Mutations in a nanobody against bacterial V-type ATP synthase subunit F

The target was subunit F of a bacterial V-type ATP synthase.

Target sequence: MKIFCISDNIDTNIGLRLAGVDGIVVHEREEVLKAIEEARKDKELGILIITRKLAQLVPEVIDELKLSASLPLVVEIPDRHLKKDEDNDYITRYVRDSIGIKV

Starting nanobody: EVQLLESGGGEVQPGGSLRLSCAASGFTFGIFALSWYRQAPGKQREWVSTINVLGRTKYAESVKGRFTISRDNAKNTLYLQMSSLRAEDTAVYYCARGILMRLTDREEDYDVWGQGTLVTVKP

Modelled complex:
Amino acid sequence: MKIFCISDNIDTNIGLRLAGVDGIVVHEREEVLKAIEEARKDKELGILIITRKLAQLVPEVIDELKLSASLPLVVEIPDRHLKKDEDNDYITRYVRDSIGIKV
Amino acid sequence: EVQLLESGGGEVQPGGSLRLSCAASGFTFGIFALSWYRQAPGKQREWVSTINVLGRTKYAESVKGRFTISRDNAKNTLYLQMSSLRAEDTAVYYCARGILMRLTDREEDYDVWGQGTLVTVKP
């Protein structure tokens, strides 16, 4: 099962990459649409992580994915996180807690 | 494993042409912007060209009009067609995968790099 992250923030992307989650940083609606389009072509993709700001750029697509019986499962994560004294484990723990324990 | 592997380097005479290839594996190729960089002996690595996910391109001034970057998403391959080659084009050429979808020439915006392929333009 693969996990892919679409975020609007390089630090979020780096944090998830350290946990083995590949991803891309985008900022505009057309970029988000393209990322989702390409991600859906991967039959092994089980979980699509997206930051809430980006999900709000494509609400119709996010709603469609959440209502679909097919993979991937969409997980929205918060846009903000504390950078200074927090390490990338904080982001990883947040994602794990949000989707439950599937290990 | 996310990997990039360059090929197509070799020796060429001034004015000649070469086509470099960069085979990608382990990731969804069509979602990422891709670049070529090069490093001449004794110099810092420099940006050559970038192609974004929509096929838009940008070139360093030193290669504009002589080099063409392209991608084939069906084959997961990035290309650099080099023509009108000059001695100063001698370098190891690297392909790189961008963290962003947009065109960028900043090295820190690239998270995956190949090992490089040597291009030598004879004096």

Every structure and every effect on binding described here was computed, not measured.

The first trial was Leu100Thr, in the nanobody's CDR3 (residues are numbered sequentially along each chain). The leucine had rested against the target's Val25. Predicted binding was stronger, and this variant became the reference, the design on which further mutations were made and judged. The threonine only grazed target Ile24 and Val25, and the nanobody's Ile31 lost its contact with target Ala35, so the contacts did not explain the gain. A small, beta-branched residue may have suited the backbone beside binder Ile99, which formed a main-chain hydrogen bond with Val25.

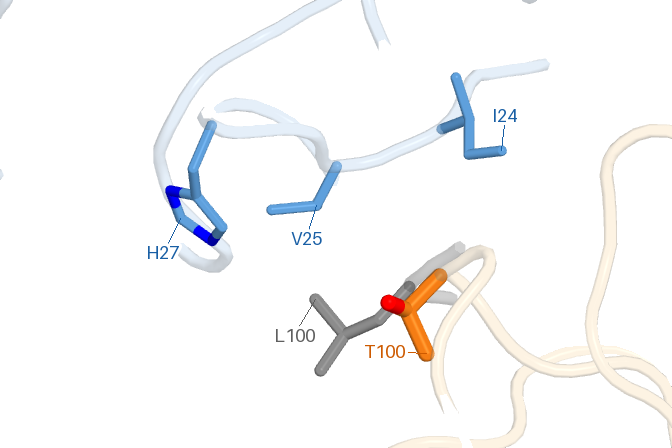
Leu100Thr beside target Ile24, Val25 and His27, with the old side chain gray, the new one orange and the target's residues blue. Dashes in these pictures mark polar contacts in a single prediction; the text follows the consensus of the predictions, so the two can differ.

Thr100Trp then replaced that threonine, and its light touch on target Ile24 and Val25, with the largest side chain available. The result was a large predicted loss, and Thr100 stayed. The nanobody could no longer be placed reliably on the target, leaving no contacts to interpret. Possibly the indole was too bulky for a spot where the two backbones ran close together.

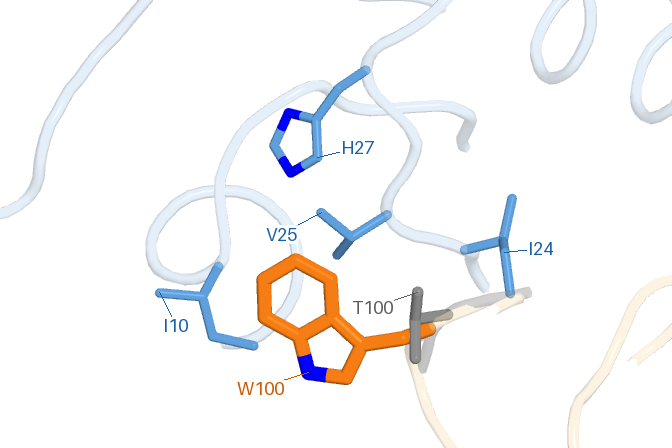
Thr100Trp with target Ile10, Ile24, Val25 and His27.

In CDR1, Phe32Tyr added a hydroxyl to a ring that lay against the target's Phe4, Gly23 and Ile24. Predicted binding was essentially unchanged, so the reference kept phenylalanine. The tyrosine still leaned on Ile24 and formed a hydrogen bond to the backbone of Gly23, but it no longer packed against Phe4. The new polar contact may have roughly paid for the lost packing.

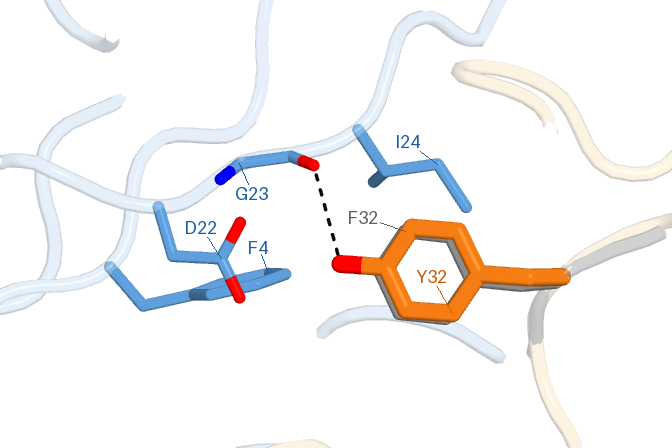
Phe32Tyr among target Phe4, Asp22, Gly23 and Ile24.

Leu54Tyr changed a CDR2 residue that had no consistent contact with the target. It brought a predicted gain and joined Thr100 in the reference. The tyrosine lay against target Lys34, and the neighbouring binder residue Val53 now reached that lysine too. Aromatic rings often sit well along a lysine's methylene chain, though the benefit could also have come from replacing an exposed, greasy leucine with something more polar.

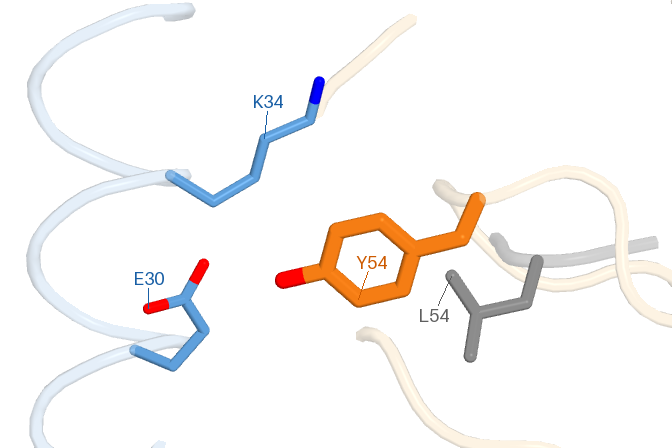
Leu54Tyr near target Glu30 and Lys34.

With Tyr54Thr, the ring resting on target Lys34 gave way to a short side chain that also carried a hydroxyl. This made little difference to predicted binding, and Tyr54 was retained. Threonine found no lasting partner on the target yet did about as well, which argued against the ring's packing as the main source of the earlier gain. A preference for a more polar residue than leucine would fit both results.

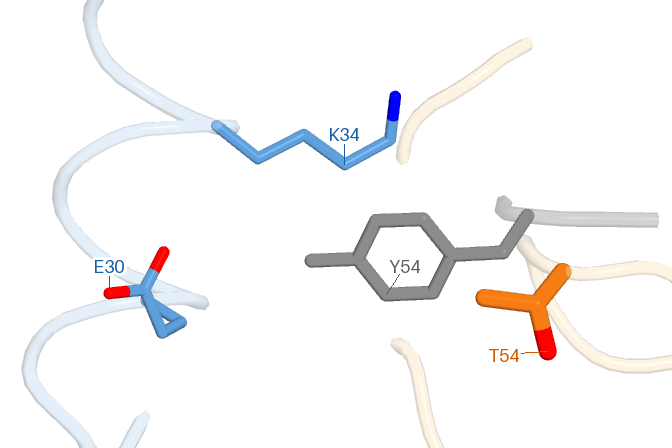
Tyr54Thr near target Glu30 and Lys34.

Back in CDR3, Arg102Tyr replaced an arginine that formed a salt bridge with the target's Glu31. Binding was predicted to be weaker, and the arginine stayed. The tyrosine packed against target His27 and Glu31 and gave the glutamate a hydrogen bond, so it was not short of contacts. A rigid ring may have fitted this polar patch awkwardly, but this trial alone could not separate that from the loss of charge.

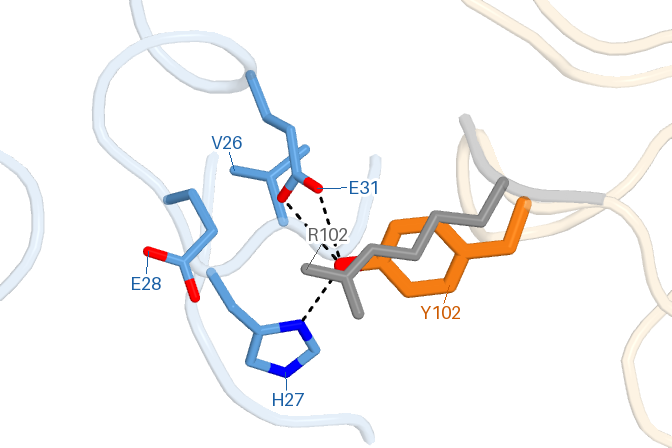
Arg102Tyr with target Val26, His27, Glu28 and Glu31.

Next came Thr28Tyr in CDR1, where the threonine had touched the target's Glu38. Predicted binding strengthened, and the reference now carried Thr28Tyr/Leu54Tyr/Leu100Thr. The tyrosine reached target Phe4, Ala39 and Asp42 and formed a hydrogen bond with the aspartate. Elsewhere, binder Ile31 picked up target Lys34, and binder Arg102 picked up target His27. Tyrosine probably suited this site because its ring could cover nonpolar surface between a strand and a helix while its hydroxyl met an acidic side chain.

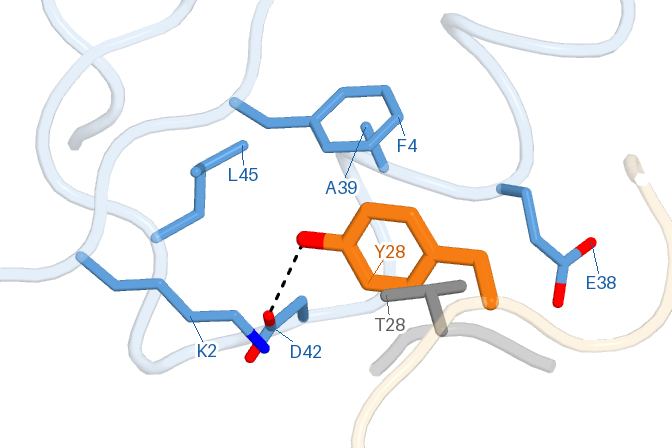
Thr28Tyr with target Phe4, Glu38, Ala39 and Asp42.

Arg97Glu reversed the charge of a CDR3 residue that formed a salt bridge with target Asp22 while sitting near the like-charged target Arg17. Predicted binding was far weaker, and the mutation was dropped. No dependable model of the complex emerged. Although glutamate might have been expected to welcome Arg17, it would also have faced Asp22, which already had the binder's Asp111 close by. Trading a salt bridge for a cluster of acids was a plausible cause.

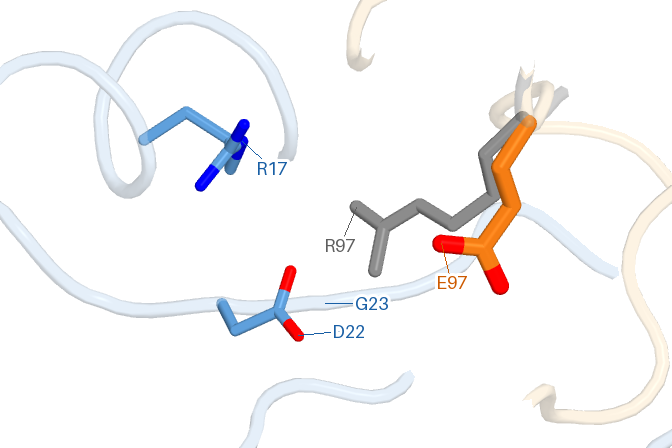
Arg97Glu laid onto the earlier design's pose, with target Arg17, Asp22 and Gly23.

Phe32Leu kept the binder's side chain hydrophobic but exchanged the ring that covered target Phe4, Gly23 and Ile24 for a branched chain. A large predicted loss followed, so Phe32 remained. Leucine held on to Ile24 alone. Glycine leaves the target's backbone exposed, and a broad, flat ring could probably lie across it and reach Phe4 in a way that leucine could not.

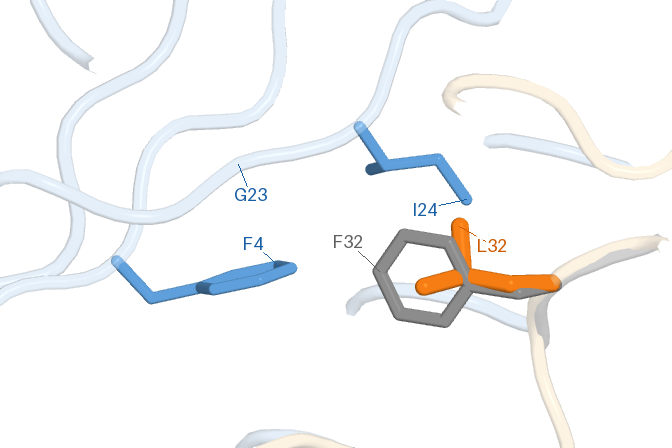
Phe32Leu beside target Phe4, Gly23 and Ile24.

Phe32Tyr was then tried again, now with Tyr28 and Tyr54 in the nanobody and the phenylalanine still against target Phe4, Gly23 and Ile24. Once more predicted binding hardly moved, and the reference was left alone. The tyrosine covered Gly23 and Ile24 and hydrogen-bonded to the Gly23 backbone. Taken with the leucine result, this suggested that the aromatic ring was what mattered, with the hydroxyl tolerated but offering no net benefit.

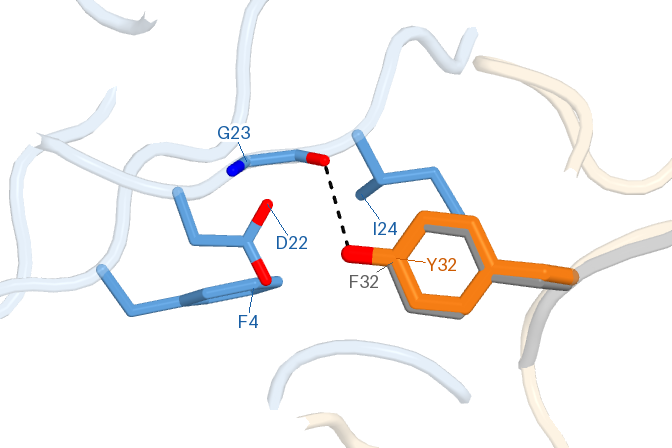
Phe32Tyr with target Phe4, Asp22, Gly23 and Ile24.

Arg97Gly removed the binder side chain that paired with target Asp22 and lay near target Arg17. The predicted loss was large, and Arg97 was kept. As with glutamate, the binding arrangement was too uncertain to read. Because glycine added no negative charge, repulsion could not account for both results. The simplest shared explanation was that the arginine and its salt bridge were needed, although glycine may also have loosened the base of CDR3.

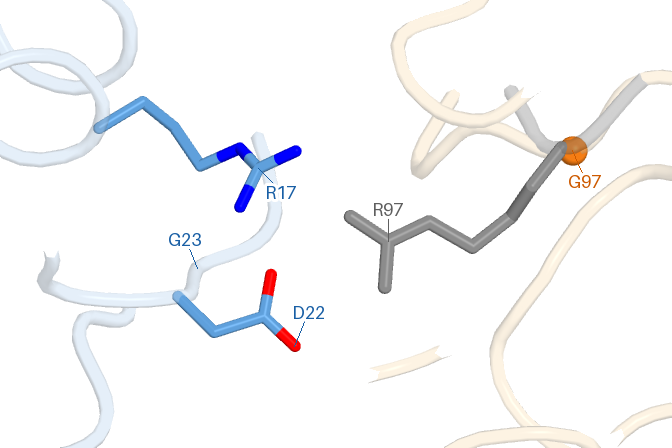
Arg97Gly laid onto the earlier design's pose, with target Arg17, Asp22 and Gly23.

Arg102Ser shortened the other CDR3 arginine tested, which rested on target His27 and paired with target Glu31. Predicted binding stayed about level, and the reference did not change. Serine only brushed Glu31, while the binder's Thr100 settled against target Val25. This salt bridge therefore looked dispensable, unlike the one made by Arg97. The earlier loss with tyrosine more likely reflected the ring's bulk or shape than the missing charge, though the two trials began from different references.

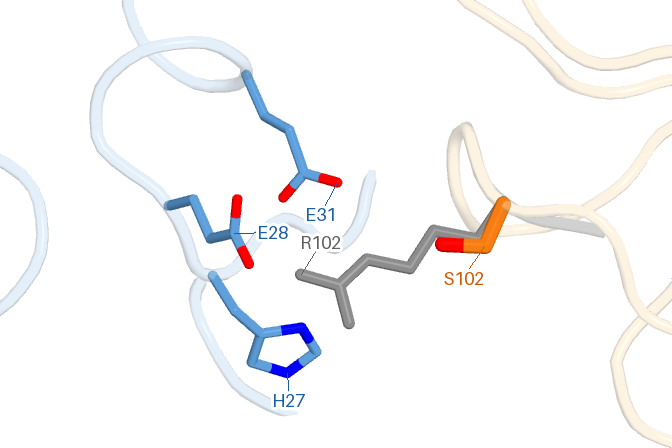
Arg102Ser near target His27, Glu28 and Glu31.

Met101Tyr altered a CDR3 residue that nestled between Ile24 and Val26 of the target and its helical residues Glu31, Lys34 and Ala35. Binding was predicted to be much weaker, so the methionine stayed. Tyrosine touched Val26 and Glu31, hydrogen-bonding to the latter, but gave up Ile24, Lys34 and Ala35. Binder Thr100 gained a hydrogen bond to the backbone of target Val25, while binder Arg102 lost target His27. A flexible methionine could apparently follow the groove where a rigid ring could not, and the new hydrogen bonds did not make up the difference.

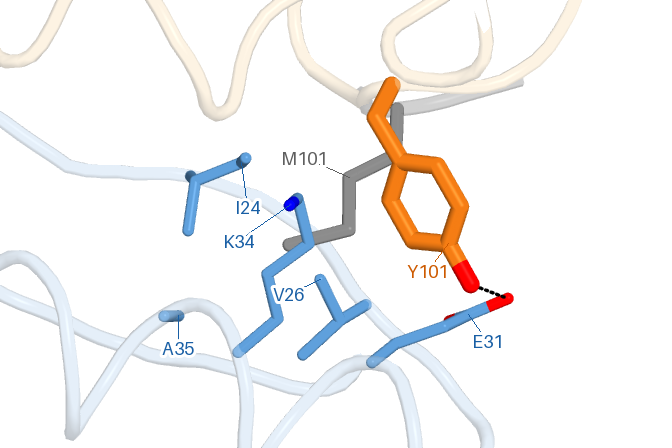
Met101Tyr among target Ile24, Val26, Glu31, Lys34 and Ala35.

Tyr28Gln put a flexible amide in place of the binder ring that contacted target Phe4 and Ala39 and hydrogen-bonded to Asp42. This gave a predicted loss and was not carried forward. Glutamine lay against target Glu38 instead, much as the original threonine had. The contact between binder Ile31 and target Ala35, which had reappeared in the reference, was also lost. Glutamine could form hydrogen bonds in principle, but it seemed to lack the nonpolar surface this site favored.

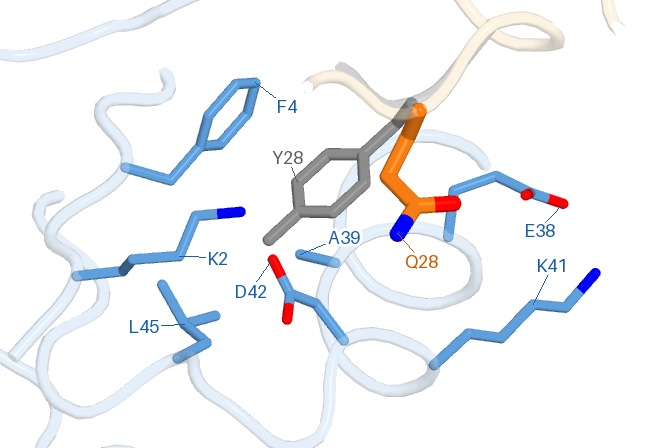
Tyr28Gln with target Phe4, Glu38, Ala39 and Asp42.

Tyr28Asn swapped the same tyrosine, with its contacts to target Phe4, Ala39 and Asp42, for a shorter amide. Predicted binding fell steeply, and the tyrosine was retained. Asparagine made a hydrogen bond to the backbone of target Glu38 but none of the ring's contacts, and binder Ile31 came away from both Lys34 and Ala35 of the target. That wider loosening along the helix may explain why it fared worse than glutamine.

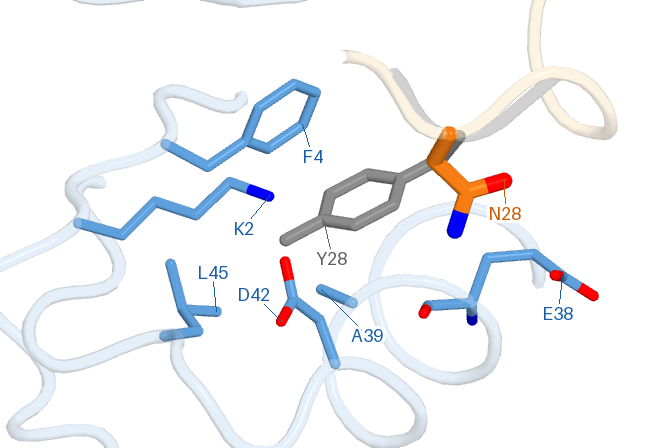
Tyr28Asn beside target Phe4, Glu38, Ala39 and Asp42.

Tyr28Lys placed a positive charge where the tyrosine had bonded to target Asp42 and covered Phe4 and Ala39. The prediction was for weaker binding, leaving the reference as it was. Lysine formed a salt bridge with Asp42 and lay along target Glu38, but it also came near the target's Lys2, and binder Ile31 again lost target Ala35. The charge pair probably could not offset the missing ring and the nearby like charge.

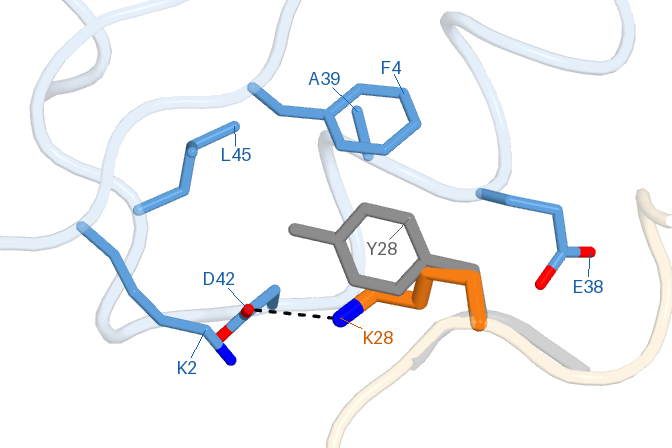
Tyr28Lys with target Lys2, Phe4, Glu38, Ala39 and Asp42.

The best design overall was Thr28Tyr/Leu54Tyr/Leu100Thr. Its predicted binding was far stronger than that of the starting nanobody, and its interface was modelled with confidence.

Final sequence: EVQLLESGGGEVQPGGSLRLSCAASGFYFGIFALSWYRQAPGKQREWVSTINVYGRTKYAESVKGRFTISRDNAKNTLYLQMSSLRAEDTAVYYCARGITMRLTDREEDYDVWGQGTLVTVKP

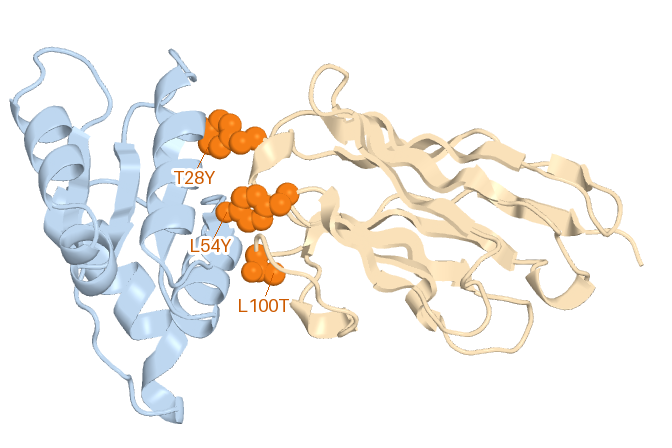
The whole final complex, with the target pale blue, the nanobody pale orange and the side chains that differ from the start as orange spheres.

The predictions favored a binder that covered the target's nonpolar surface around Phe4 and Ile24 and the adjoining helix. That meant tyrosine at binder position 28 to reach target Asp42, phenylalanine or tyrosine at 32 to lie over target Gly23, and a flexible methionine at 101 to fill the groove. Arginine at 97, paired with target Asp22, appeared to be the key charged residue. Three more features were part of the modelled interface but were never tested by mutation: the packing of binder Ile31, the main-chain bond from binder Ile99 to target Val25, and the salt bridge from binder Asp111 to target Arg17.

Around that core, the predictions preferred a small threonine at binder position 100, and accepted tyrosine or threonine at 54 and arginine or serine at 102. They disfavored the bulky rings tried at 100, 101 and 102, nonaromatic residues at 28 and 32, and removal or reversal of the charge at 97. Where a side chain already fitted the target closely, giving up that fit for a new hydrogen bond or salt bridge brought no predicted gain.